Engineer: The target is the carrier domain of nonribosomal peptide synthetase 2 from Gibberella zeae: EPVDEFESSLLVVVSRVMNFKVNKSTSLAAIGMDSLSAIKLASSLRNAGYSIDTTDLLTAKTVFDIIFAARRQI

The starting nanobody, numbered sequentially rather than by an antibody scheme, is: QVQLQESGGGLVQAGGSLRLSCTTSGFTFRILAVSWFRQAPGEEREFVGAILRIANFTDYADSVKGRFTISRDNAKNTFYLQMNSLKTEDTAVYYCAAKDSGGDVYDLREDYDYWGQGTQVTVSS

This is the structural model for those sequences.
Amino acid sequence: EPVDEFESSLLVVVSRVMNFKVNKSTSLAAIGMDSLSAIKLASSLRNAGYSIDTTDLLTAKTVFDIIFAARRQI
Amino acid sequence: QVQLQESGGGLVQAGGSLRLSCTTSGFTFRILAVSWFRQAPGEEREFVGAILRIANFTDYADSVKGRFTISRDNAKNTFYLQMNSLKTEDTAVYYCAAKDSGGDVYDLREDYDYWGQGTQVTVSS
Repeated sequence: EPVDEFESSLLVVVSRVMNFKVNKSTSLAAIGMDSLSAIKLASSLRNAGYSIDTTDLLTAKTVFDIIFAARRQI
Repeated sequence: QVQLQESGGGLVQAGGSLRLSCTTSGFTFRILAVSWFRQAPGEEREFVGAILRIANFTDYADSVKGRFTISRDNAKNTFYLQMNSLKTEDTAVYYCAAKDSGGDVYDLREDYDYWGQGTQVTVSS
């Protein structure tokens, strides 16, 4: 099957910025997402080329929700 | 599958600069990330830095931040390590490695699938 580079790269960025190994089902609350980390992660994701903001991260429950939000502007 | 070849190593004076290249071939569309590692004699292999193939994201070891820069030229399937302000401690064999997008995608600092043969960098004082 083709590898989805959009998702794979996003997972890497989230994992590195949050300093936790994550997959799509990982709970953001469980890895300590808060207002400060959401700002930092949004900045990193935007710099990496994703269309995402802090509000998207604060309303997301899992990493899948981040991926979904990032795709809505395609 | 994926092959990597390093080049650009050599002898350089402390304070100098050197650019290493990592040319990738084979199933390069499978590459999620490329990283540089180094190994000095009698020491364990050490992470230097990594870059994603597509997304604009890099990660560096603290010991090289501000001195080393990783970049890429996807048209040439080539990744670069620009090393500035070199110190004698930077003397090592430098390896490039590639992470397959189909494996564990969580950590840019370990679990690389394909490795080059290495290129020697020697920094003299």

Analyst: All structures and binding effects here are computed, not measured.

Engineer: Does the L52R variant hold on to the target more tightly?

Analyst: Seemingly not; its predicted grip loosens sharply. In the starting design, L52 of the binder's CDR2 lies against S9 and V12 on a target helix. With arginine there is no reliable pose to inspect, but a long, charged side chain probably fits poorly where leucine covered a nonpolar patch.

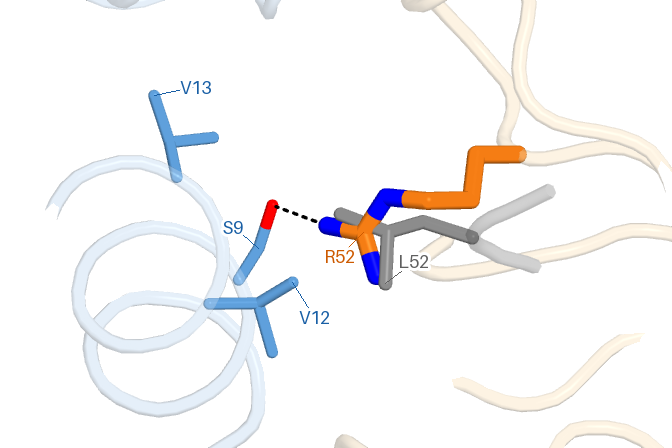
L52R is shown with the old side chain in gray, the new one in orange, and target S9, V12 and V13 in blue. Only one of the repeated predictions is pictured each time, with dashes for its possible hydrogen bonds; the text follows the consensus of the predictions, so the two can differ.

Engineer: Suppose someone swaps in V105L. Is that an upgrade for binding?

Analyst: No, a predicted downgrade. The binder's V105, in CDR3, touches target L11. Leucine keeps the hydrophobic character but is longer and branches differently, so shape may be the problem. The variant's placement is too uncertain to confirm that.

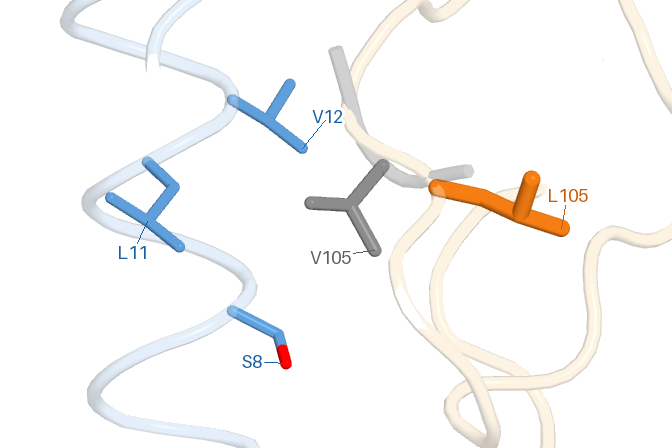
V105L is shown with target S8, L11 and V12.

Engineer: Which better describes F57Q: a stronger binder than the starting design, or a weaker one?

Analyst: A much weaker one, by prediction. F57 in CDR2 rests against target V13 and R16. An aromatic ring can cover both a valine and the long stem of an arginine, which polar glutamine presumably does less well. No dependable pose emerges, and the starting design remains the current lead.

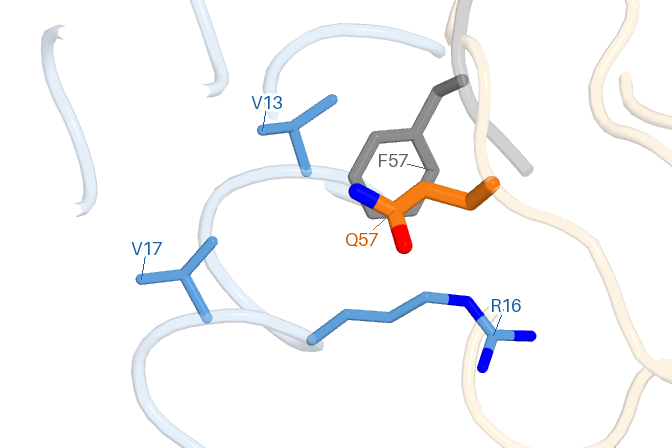
F57Q is shown with target V13, R16 and V17.

Engineer: So if I introduce L108I, does binding go down?

Analyst: No, it is predicted to go up a great deal, and this variant becomes the current lead. Both side chains at this CDR3 position contact target V12, and the binder's I54 gains contact with target E5. Isoleucine branches closer to the backbone and may seat the loop better against the helix, though the contacts alone hardly explain so large a gain.

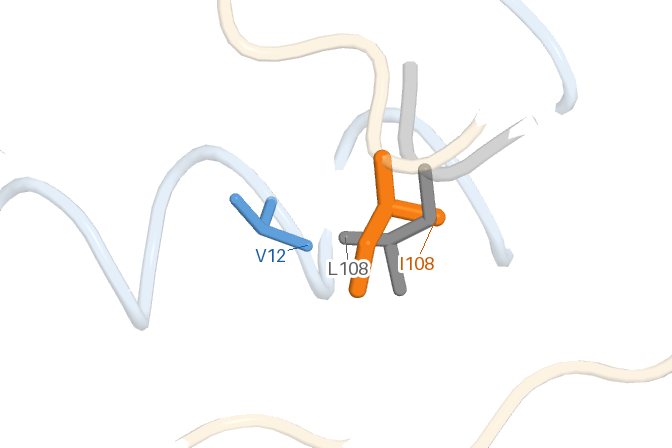
L108I is shown with target V12.

Engineer: Does Y106I reduce how well the current lead holds on to the target?

Analyst: Yes, the modelled hold is greatly reduced. In the current lead, Y106 of CDR3 covers target S8, L11 and V12, whereas isoleucine sits against V12 and R16. The loop's other contacts shift too. Binder D104 gains a hydrogen bond to target S15 and touches K21, but binder I108 leaves target V12, binder R109 moves away from target R16, and binder E110 loses its salt bridge to target K21. The ring may be what keeps CDR3 in position.

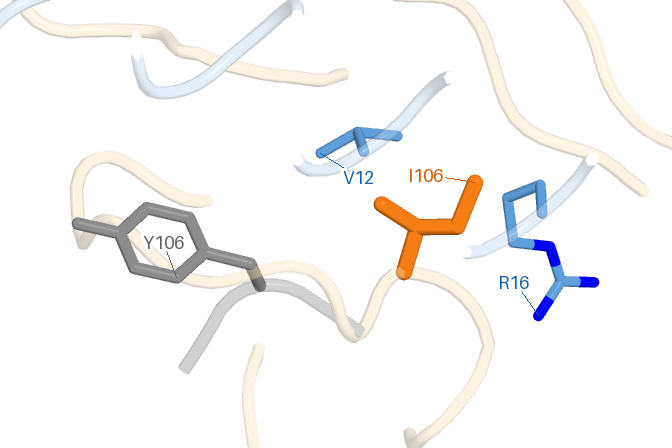
Y106I is shown with target V12 and R16, with the old binder laid onto the new pose.

Engineer: Good or bad for binding: I54V?

Analyst: Neither, according to the prediction. I54 in CDR2 leans on target E5, and valine does the same. The extra carbon of isoleucine appears to add little here, and the current lead is unchanged.

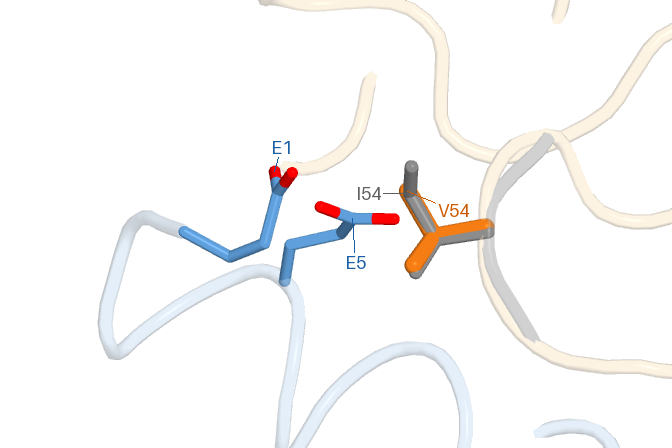
I54V is shown with target E1 and E5.

Engineer: Does the I54K variant grip the target more tightly?

Analyst: Seemingly not; its computed grip stays similar. Lysine also lies against target E5, but forms no salt bridge despite the opposite charges. Position 54 looks tolerant, perhaps because any of these side chains can supply a modest packing contact. Isoleucine stays.

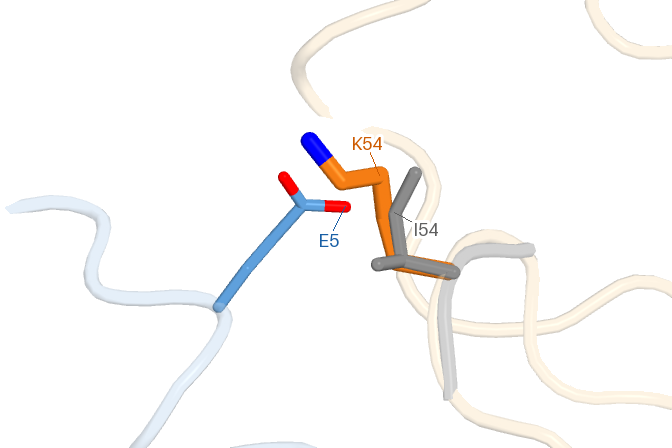
I54K is shown with target E5.

Engineer: Suppose D59Y goes in. Would that be an upgrade?

Analyst: No, a large predicted downgrade. D59 in CDR2 sits against target R16 and forms a salt bridge with it. Tyrosine removes the negative charge and adds a bulky ring, and either could be responsible. The variant has no trustworthy pose that would help separate the two.

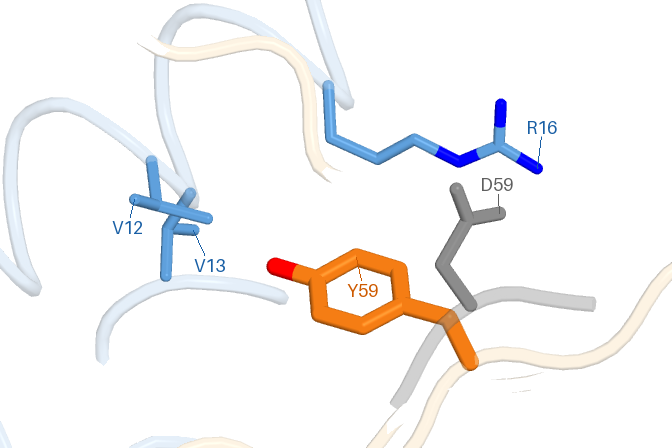
D59Y is shown with target V12, V13 and R16.

Engineer: Is S101L a stronger binder than the current lead, or a weaker one?

Analyst: A stronger one, as modelled, so it is carried forward with L108I. S101 in CDR3 only grazes target V3 and S8, while leucine settles against target D4 and E5, where the helix begins. Even acidic residues offer carbon atoms to pack against, and the larger side chain probably fills space that serine leaves open.

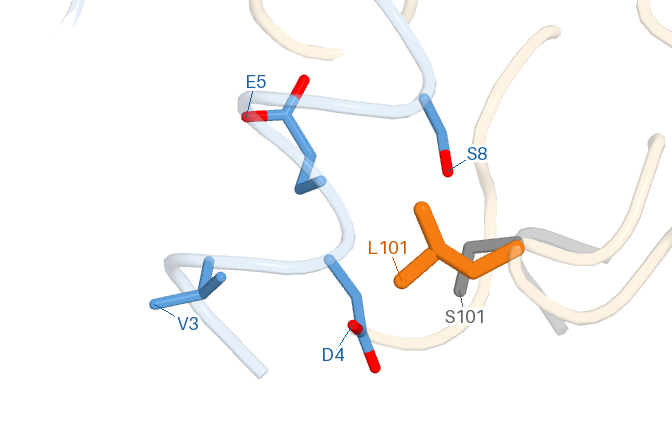
S101L is shown with target V3, D4, E5 and S8.

Engineer: If I introduce F29S, does binding drop?

Analyst: No, it is expected to hold steady. Neither phenylalanine nor serine at this CDR1 position makes lasting contact with the target, which likely explains why losing a whole ring matters so little. The mutation is not kept.

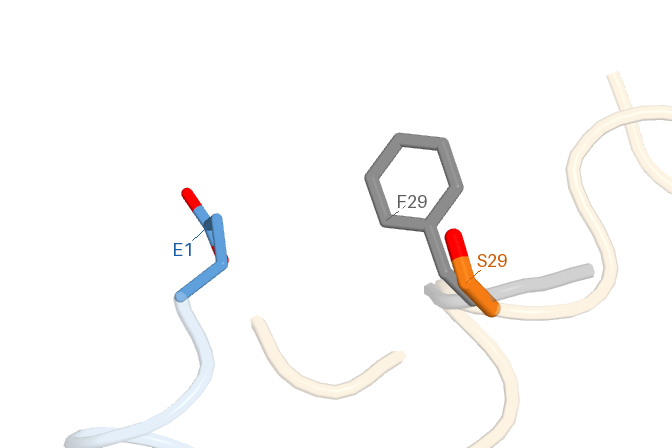
F29S is shown with target E1.

Engineer: Does V105D weaken the binder's hold?

Analyst: No, the predicted hold becomes firmer, and the mutation joins the current lead. By this stage the binder's V105 has no stable target contact, unlike in the starting design. Aspartate forms a salt bridge with target K21, while binder D107 loses its packing against that lysine. A small, charged residue plausibly suits this spot better than a hydrophobic one with nothing to cover, although the bridge need not be the whole reason.

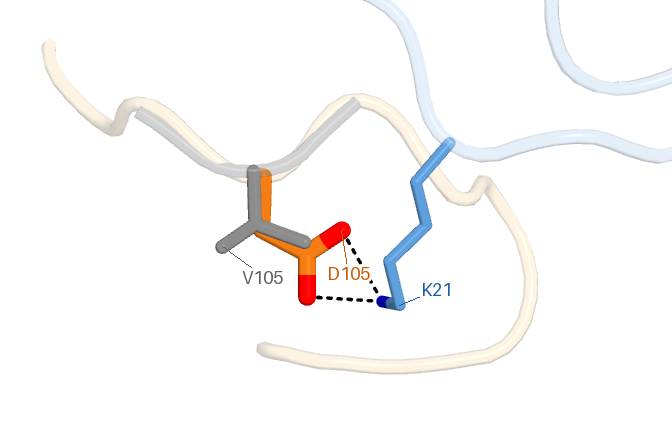
V105D is shown with target K21.

Engineer: Is D59E good or bad for binding?

Analyst: Bad, the prediction says. Glutamate keeps the salt bridge to target R16 but loses aspartate's packing against it. Binder F57 gains contact with target V12, while binder A55 leaves target A48 and binder D105 loses its bridge to target K21. Together with D59Y, this suggests that position 59 needs a short side chain and that negative charge alone is not enough.

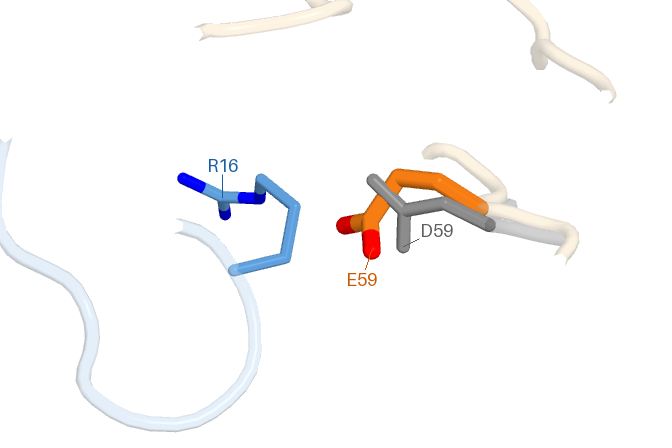
D59E is shown with target R16.

Engineer: Does the Y106F variant hold on more tightly?

Analyst: Seemingly not; its modelled grip is about the same. Phenylalanine covers target S8, L11 and V12 just as tyrosine does. That points to the ring as the useful part, with the hydroxyl dispensable. The current lead keeps tyrosine.

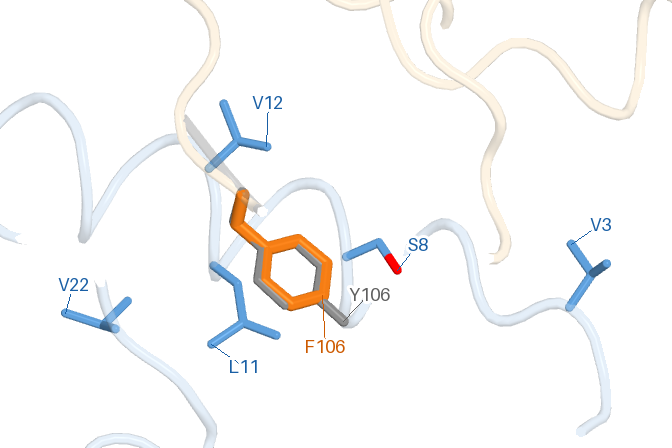
Y106F is shown with target V3, S8, L11, V12 and V22.

Engineer: Suppose the swap is Y106L instead. Is that an upgrade?

Analyst: No, a computed downgrade. Leucine keeps target L11 but gives up S8 and V12. Binder I108 and R109 pick up contact with target R16, and binder L32 loses target S9. Both nonaromatic replacements at 106 fall short, so this stretch of helix seems to favor a broad, flat ring over hydrophobicity alone.

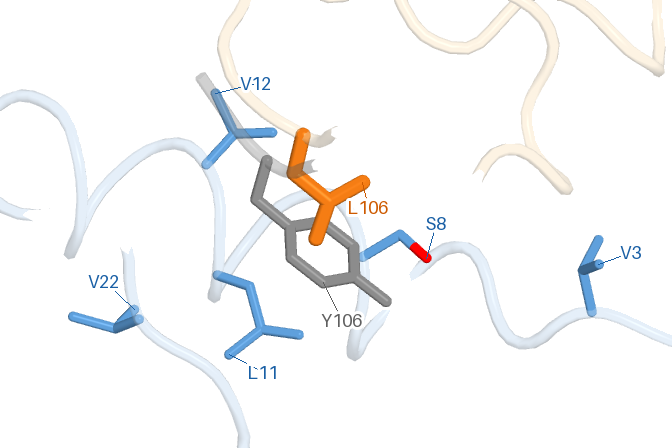
Y106L is shown with target V3, S8, L11, V12 and V22.

Engineer: Which describes R109W: stronger than the current lead, or weaker?

Analyst: Weaker, by prediction. R109 in CDR3 sits close to target R16, a pairing of like charges that looks unfavorable. Tryptophan removes that pairing and lies against R16. Meanwhile binder L32 gains target V12 and binder A55 loses target A48. These contacts don't clearly explain the decline, but it is a reminder that removing an apparent repulsion does not guarantee a gain.

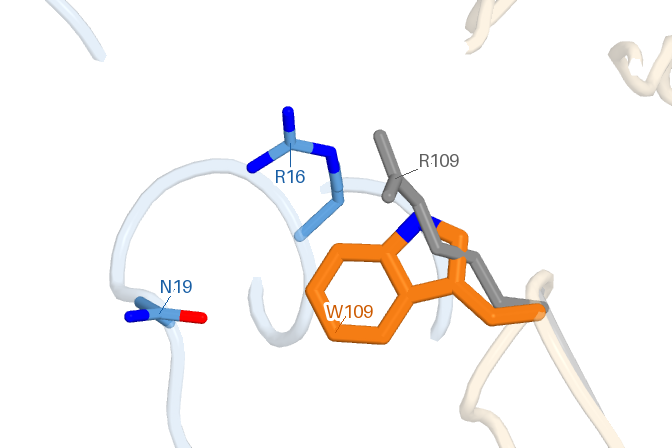
R109W is shown with target R16 and N19.

Engineer: So if I introduce D107Q, does binding go down?

Analyst: No, predicted binding holds steady. D107 in CDR3 only brushes target S15 and K21. Glutamine rests against K21, and binder I108 gains contact with target R16, but binder D105 and E110 lose their salt bridges to the lysine. The new packing may offset the loss, or those bridges may be worth little. The current lead stands.

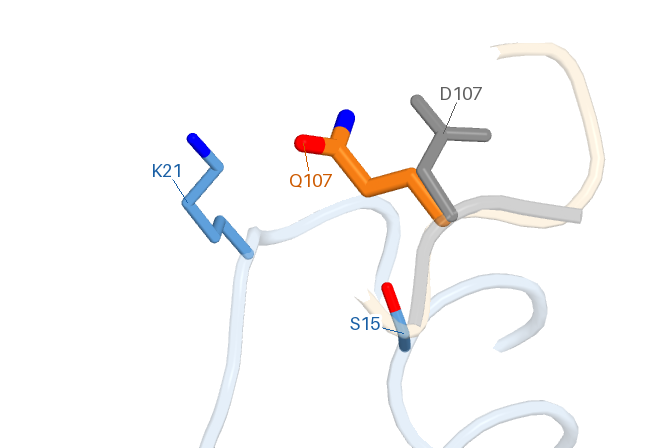
D107Q is shown with target S15 and K21.

Engineer: Does I108W reduce how well the binder holds on?

Analyst: Yes, the expected hold is reduced. Tryptophan still touches target V12, as isoleucine does. Binder L32 and F57 also gain contact with that valine, and F57 reaches target V17, so lost contacts are not the explanation. Given that leucine also fares worse than isoleucine, position 108 probably depends on a compact side chain of a particular shape.

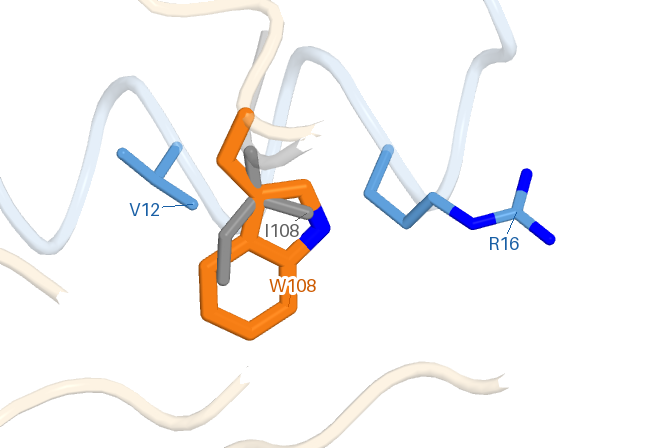
I108W is shown with target V12 and R16.

Engineer: Good or bad for binding: E110K?

Analyst: Neither good nor bad, as computed, so it is not kept. E110 in CDR3 forms a salt bridge with target K21, whereas lysine finds no consistent partner. Binder D105 loses its bridge to K21 as well. That a charge reversal is tolerated suggests these pairings contribute little, as is common for salt bridges exposed to water. It also cautions against crediting the V105D gain to its bridge alone.

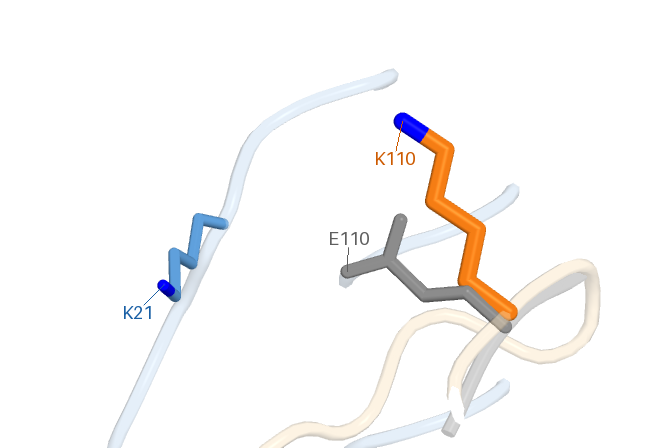
E110K is shown with target K21.

Engineer: Which variant ranks best overall?

Analyst: L108I/S101L/V105D. It is predicted to bind far better than the starting design, and its interface is modelled with confidence. Its sequence is: QVQLQESGGGLVQAGGSLRLSCTTSGFTFRILAVSWFRQAPGEEREFVGAILRIANFTDYADSVKGRFTISRDNAKNTFYLQMNSLKTEDTAVYYCAAKDLGGDDYDIREDYDYWGQGTQVTVSS

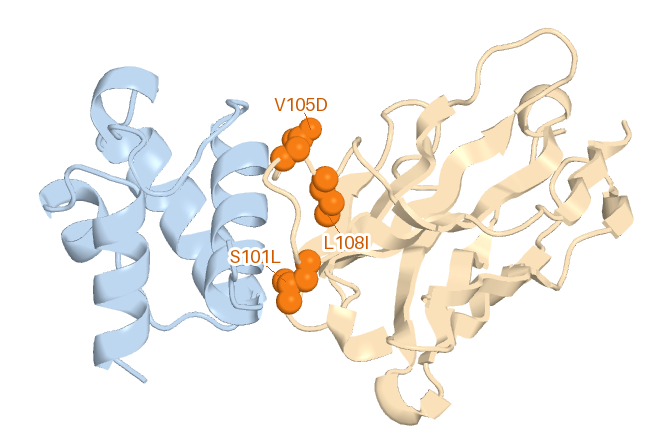
The whole final complex is shown with the target in pale blue, the binder in pale orange and the L108I/S101L/V105D side chains as orange spheres.

Engineer: What does this target want from a binder?

Analyst: The predictions favor closely fitted packing along the target helix from E5 to R16, centered on V12. In the binder's CDR3, that means isoleucine at 108, an aromatic ring at 106, either tyrosine or phenylalanine, and leucine at 101, which touches target V3 and E5 in the final design. In CDR2, they favor leucine at 52, phenylalanine at 57 and the short, acidic aspartate at 59, the last two both engaging target R16. Binder N56 also hydrogen bonds to the backbone of target N47 and A48, although no variant tests its importance.

Aspartate is preferred at binder position 105, beside target K21, even though the salt bridges to that lysine appear expendable. Binder positions 29, 54, 107 and 110 tolerate the mutations tried. The predictions argue against putting arginine at 52 or glutamine at 57, replacing the ring at 106 with a branched side chain, lengthening or enlarging the residue at 59, and using leucine at 105 or tryptophan at 108 or 109. On this surface, fit appears to matter more than added bulk.